# A helical minibinder against a DUF2750 domain-containing protein

The binder covers a patch of the target, a DUF2750 domain-containing protein, formed by two helical stretches and a loop between them. Methionine, leucine and valine side chains give the patch a hydrophobic character, and charged groups, mostly acidic, lie alongside them.

Target sequence: MNRQEFIDRIIEIAESQGFSVSTEINGDDVEFTFSQYTDFGQDFCFWATMQNYDIYTLIEEVDNYYEGYDPDEEAMLWVGPDGHGKNGAPYRLTDVVKDMEQCEQMIKNLSDALSEANNKEILWEQPNS

Starting binder, 63 residues: SLEQRIADLKELVYVLQRLIKKSEELIAISGGDERRDNEAIKSFFEIKLAQTQVQLAEAEAQQ

This is the structural model for those sequences.
């Protein structure tokens, strides 16, 4: 599998989880930007870098982001110190929290999908039956 | 419906209580400008919670 085919496969996995994906190639590193709309209209977006075309570095970054993601903290940051909220559109606070919980699940879904695909690839490296 | 309004108000109370707890945790580990921002956010939630609890009590009294 060449480098572009490897990148394309990662994009396909993320798209299967509902993400739109863009990439920036910097030498032996690839920066992926993953984005997806939530049910109540937030444009959720995050990035992670695969170093030296090593899928484990990408999986580790996504998993670390998942582990550090706190929907309640994200909802607080969305509201801000004056209580106005971001993007100027009025959202119900309960909808904001639901969107942030959805973002947590989106990250977990991506982490799980990348890990599962990588595990199947390792299994398929055995003699073909 | 009155039943749906009561359910919505209960959900909002629950969410506000969650966010107040989180804001207290963040205040405890922050300082300077960050702490001041977290305290302002907590104050907003406390005001909203008090208003919501009054609305919930009024709606429940109408059952």

Every structure and every effect on binding described here comes from computation, not experiment. Each step makes one or more swaps in the running best and is compared with it. Residues belong to the binder unless marked as the target's.

## The hydrophobic patch and its acidic edge

Step 1. E11Y, L19Y and I41S, applied to the starting binder, yield a far looser predicted binder. Beforehand, E11 in helix 1 forms a salt bridge with target K98, L19 rests against target D72 and L93, and I41 in helix 2 covers target M76, G80 and P81. The variant has no reliable modelled placement. Losing a charge pair, crowding position 19 and shrinking position 41 could each contribute.

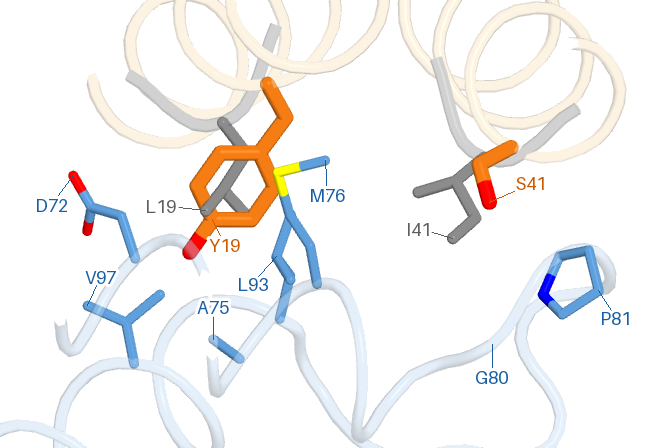
L19Y and I41S near target D72, M76, P81 and L93, with old side chains gray, new ones orange and target residues blue. Throughout, dashed lines are the polar contacts of just the one model drawn; the description keeps to bonds found in a majority of the models.

Step 2. L12Y, A40K and I41V together weaken predicted affinity. L12 originally meets target L93 and T94, while A40 and I41 lie against target P81. The swaps add bulk at 12, put a long charged chain at 40 and trim a carbon from 41. How this variant sits is uncertain, so contacts cannot explain the loss.

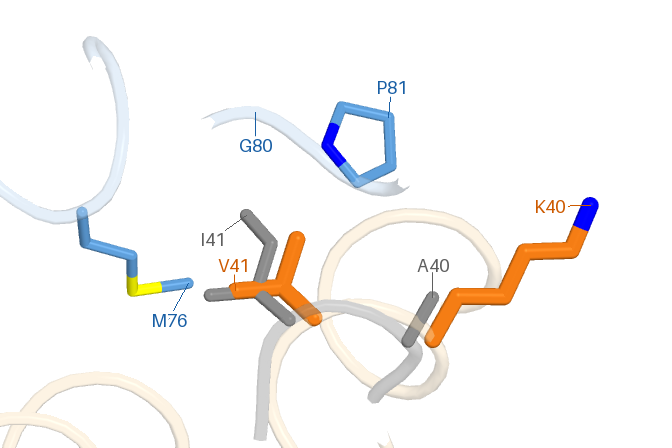
I41V and A40K beside target M76, G80 and P81.

Step 3. The expected consequence of D8Q, L12I and K22M is greatly weakened binding. D8 only grazes target R92, but K22 pairs with target D70, a salt bridge methionine cannot make. That is a plausible cost, although isoleucine also changes the shape at 12, and no dependable structure emerges. The start remains the running best.

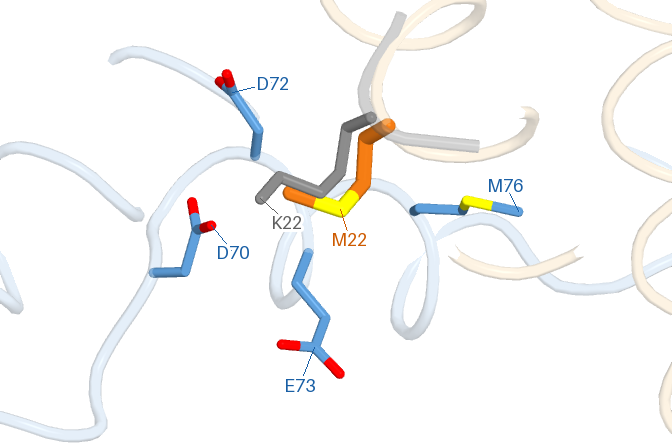
K22M among target D70, D72, E73 and M76.

## Helix 2 and the target loop

Step 4. F44A, applied alone, yields a far tighter predicted binder. The phenylalanine lies against target V79 and G83, whereas alanine only brushes target P81, D82 and G83. Contacts shift elsewhere too: R18 gains packing with target D72, L19 reaches target V97, and K22 trades target M76 for E73, while D37 and A40 ease off target P81. The ring may have kept helix 1 from settling, which would explain how a side chain can make contacts and still be a burden. F44A is carried forward.

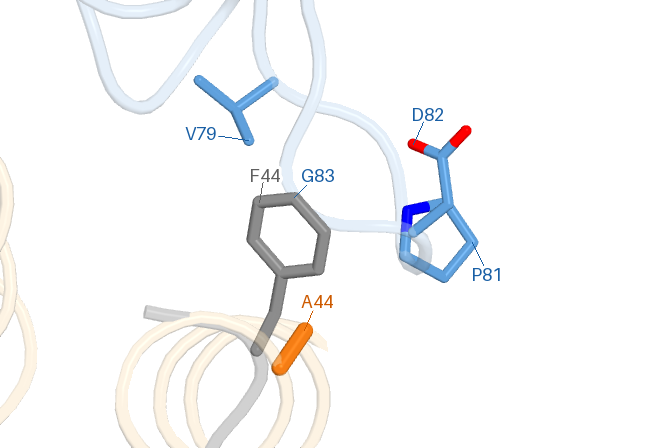
F44A facing target V79, P81, D82 and G83.

## The middle of helix 1 and its neighbours

Step 5. L19H sharply weakens predicted affinity. In the running best, L19 nestles among target D72, L93 and V97. The histidine variant cannot be placed with confidence, but a flat, polar ring probably suits these largely aliphatic surroundings poorly.

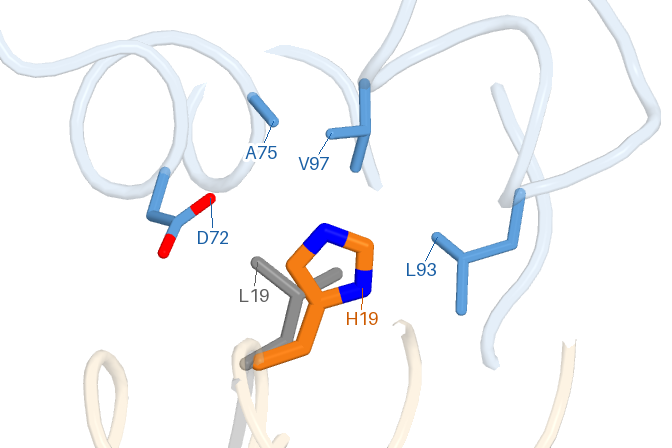
L19H laid onto the earlier design's pose, near target D72, A75, L93 and V97.

Step 6. The computed consequence of L19S is much weaker binding, again without a trustworthy placement. Serine is small, so crowding cannot be the general problem at 19. More likely, target L93 and V97 need a nonpolar partner of leucine's shape, which neither serine nor histidine supplies.

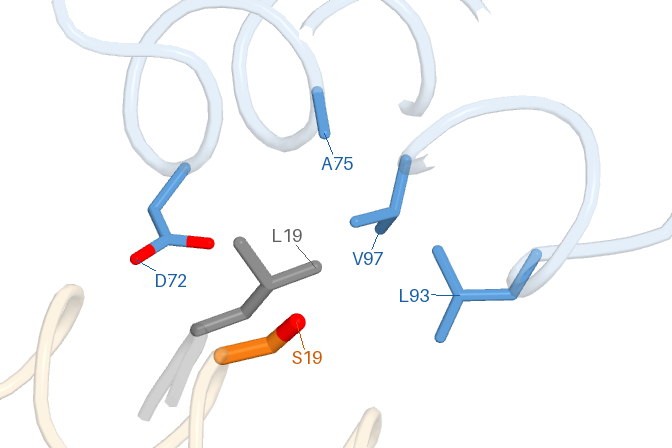
L19S beside target D72, A75, L93 and V97.

Step 7. A40L, applied over on helix 2, yields a far looser binder in the prediction. Alanine hardly reaches target P81, while leucine presses against it. I41 regains target G80 and P81 and K22 returns to target M76, but the helix 1 packing gained in step 4 disappears. This near reversal suggests that bulk facing the loop shifts the binder away from its better seating.

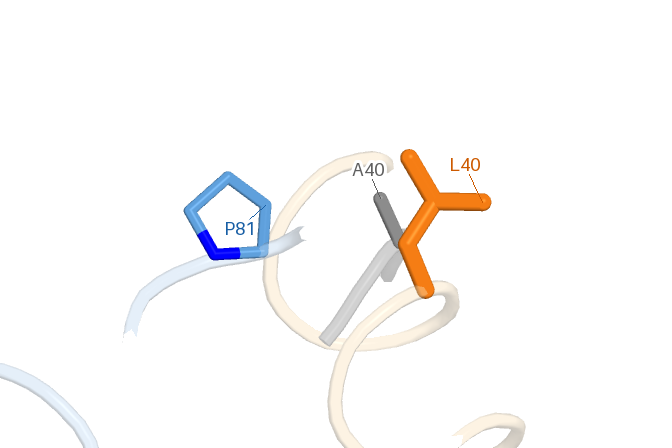
A40L next to target P81.

Step 8. L19H, I41V and K48A together greatly weaken modelled affinity. In the running best, I41 touches target M76 and V79, and K48 lies along target G83 and H84, hydrogen bonding to the latter. The new arrangement is unresolved. L19H is very costly alone, so little can be learned about its companions.

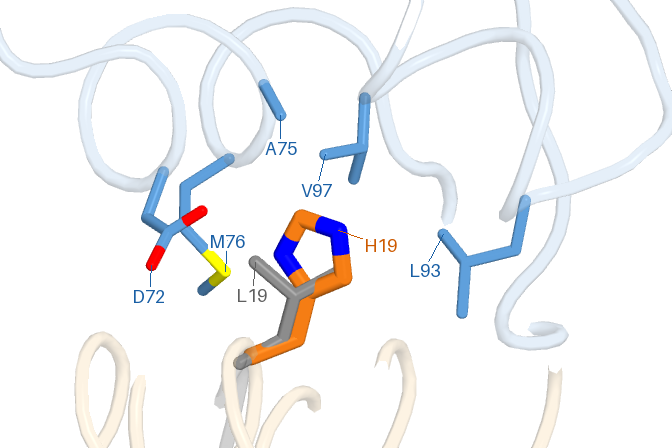
L19H overlaid on the earlier design's pose, with target D72, M76, L93 and V97.

Step 9. The predicted consequence of L19Q, S23A and I41L is much weaker binding. S23 and I41 both contact target M76 beforehand, and their replacements are fairly conservative. Glutamine's polar amide at 19 is the likeliest culprit given steps 5 and 6, but the swaps are not separated and the new contacts are uncertain.

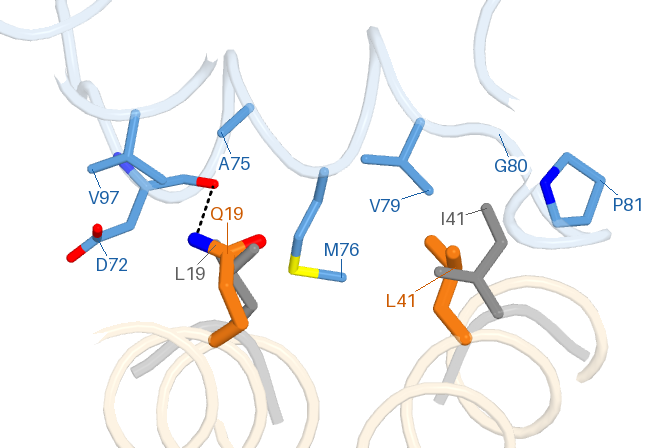
L19Q and I41L near target D72, M76, V79 and V97.

Step 10. L12F, L19P and S23D, applied together, yield a far looser predicted binder with no clear placement. Phenylalanine enlarges the side chain facing target T94, and aspartate brings a charge to the position beside target M76. Proline both removes the leucine at 19 and tends to break helices, as it lacks a backbone amide hydrogen. Any of these could matter.

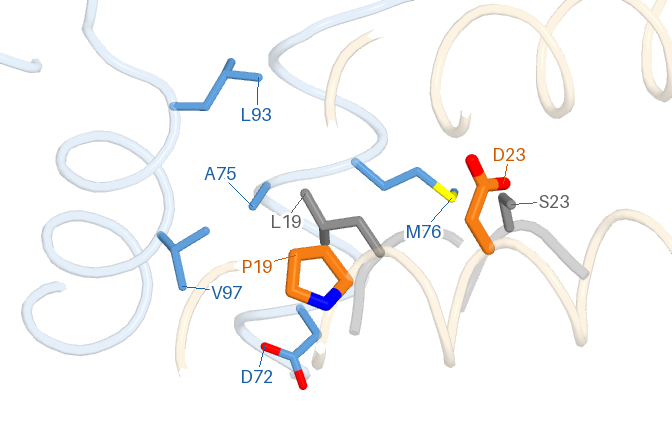
L19P and S23D with target D72, M76, L93 and V97.

Step 11. L16I weakens predicted affinity. Leucine sits firmly against target L93, while isoleucine only skims it. The two have the same atoms, but isoleucine branches nearer the backbone, so shape appears to matter here beyond hydrophobicity.

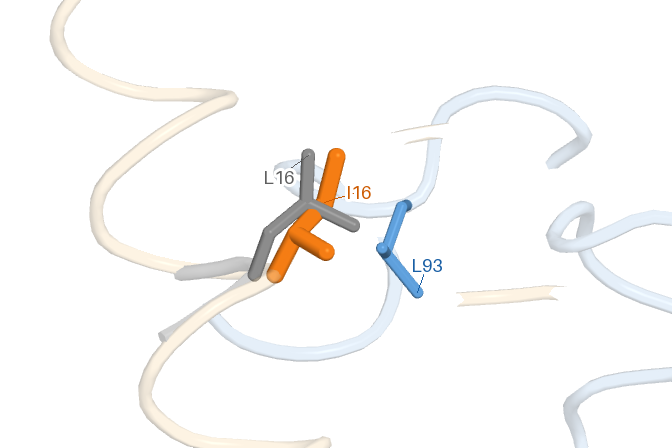
L16I beside target L93.

Step 12. The expected consequence of L19R, F45Y and K48F is greatly weakened binding. F45 normally spans target M76, V79, G83 and L93. The swaps bring a charge and a hydroxyl toward this nonpolar surface and remove the lysine that hydrogen bonds to target H84. Without a reliable structure, these remain possible causes only.

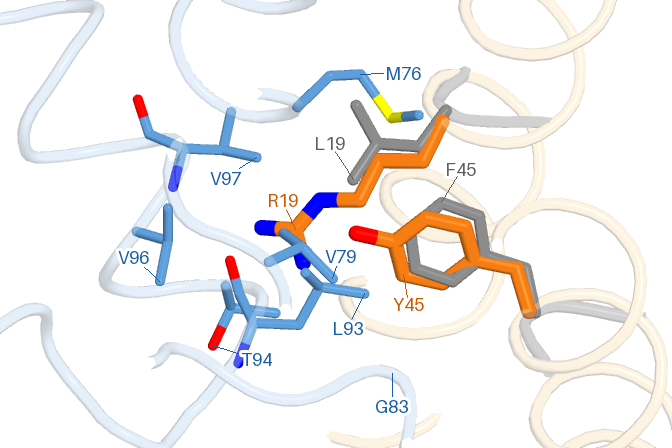
L19R and F45Y laid onto the earlier design's pose, near target M76, V79, L93 and V97.

## Along helix 2 and back to helix 1

Step 13. I41K, K48E and Q55K, applied to the running best, yield a tighter predicted binder. Where isoleucine offers only packing, K41 hydrogen bonds to the backbone of target M76 and V79 while lying against target M76 and G80. Lysine plausibly suits this spot because its carbon chain can pack while its amino group reaches carbonyls exposed where a helix gives way to a loop.

E48 keeps only a faint touch on target G83 and H84, and position 55 has no lasting contact before or after. Elsewhere, A44 settles against target D82 and L19 loses target V97. K41 is an appealing explanation, but no variant isolates it. All three swaps are carried forward.

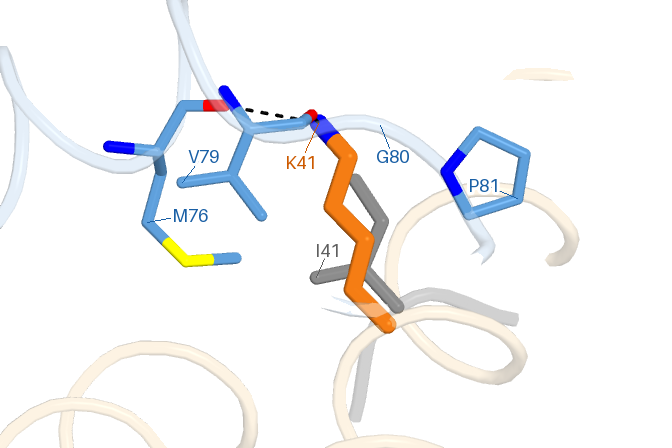
I41K among target M76, V79, G80 and P81.

Step 14. K55E leaves predicted affinity about as it is. Neither side chain engages the target steadily, and indifference to a charge reversal suggests that position 55 contributes little in step 13. The running best keeps K55.

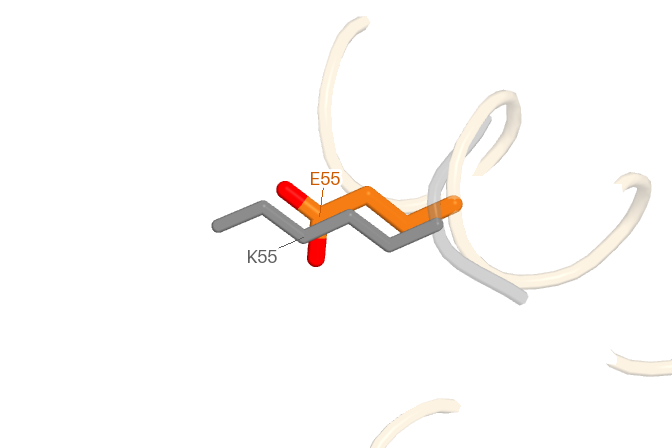
K55E, with no target residue close enough to draw.

Step 15. The computed consequence of A44R, F45Y and E48Y is much weaker binding. Arginine might seem a good partner for target D82, which A44 touches, but it restores bulk where step 4 favors less. F45Y again adds a hydroxyl to the ring beside target M76 and L93, and position 48 gains a large ring. The variant's placement is doubtful, and the blame cannot be divided.

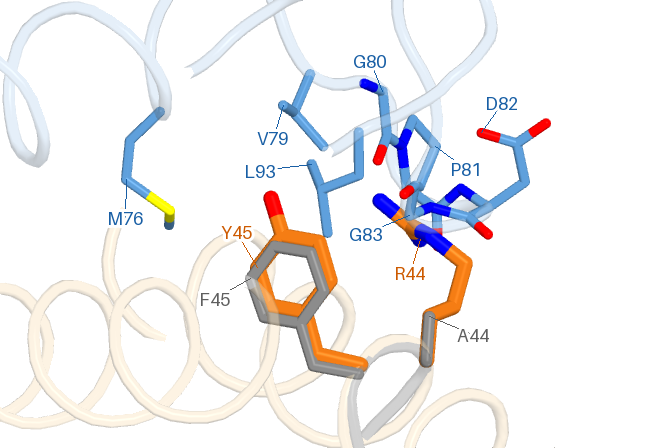
F45Y and A44R laid onto the earlier design's pose, near target M76, V79, D82 and L93.

Step 16. V15S, N38R and E48D, applied together, yield a far looser predicted binder. V15 fits against target L93, T94 and V97, which serine scarcely reaches. R38 loses asparagine's slight contact with target M76, and D48 grazes target D82 instead of G83 and H84. Since those contacts are marginal anyway, lost packing at 15 is the likeliest cause.

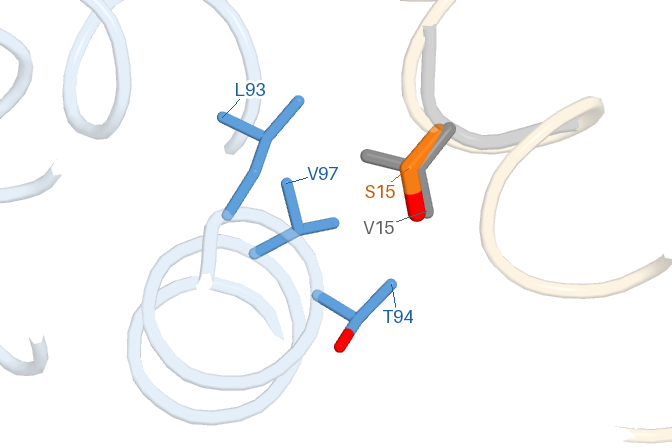
V15S facing target L93, T94 and V97.

## What the target wants

The best design in the series is that of step 13. It carries I41K, F44A, K48E and Q55K, and is predicted to bind far better than the start, with a confidently modelled interface.

Final sequence: SLEQRIADLKELVYVLQRLIKKSEELIAISGGDERRDNEAKKSAFEIELAQTQVKLAEAEAQQ

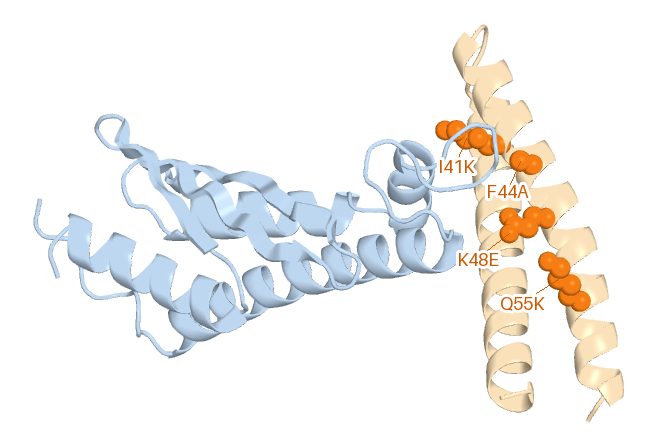
The final complex, with the target pale blue, the binder pale orange and side chains that differ from the start as orange spheres.

On helix 1, the predictions favor closely fitting aliphatic side chains over target L93, T94 and V97. Single swaps support leucine at 16 and 19, while the case for L12 and V15 rests on contacts and combined swaps. Complementary charges flank this strip: E11 pairs with target K98, R18 with target D72 and E101, and K22 with target D70. Further along, L26 covers target M76.

On helix 2, they favor small residues at 40 and 44, facing the target loop. Less directly, they support phenylalanine at 45 against the hydrophobic patch and lysine at 41 reaching the target backbone. Position 55 tolerates either charge.

The predictions argue against polar replacements in the hydrophobic strip, especially at 19, against isoleucine at 16, and against bulk at 40 or 44, even when that bulk adds contact with the loop.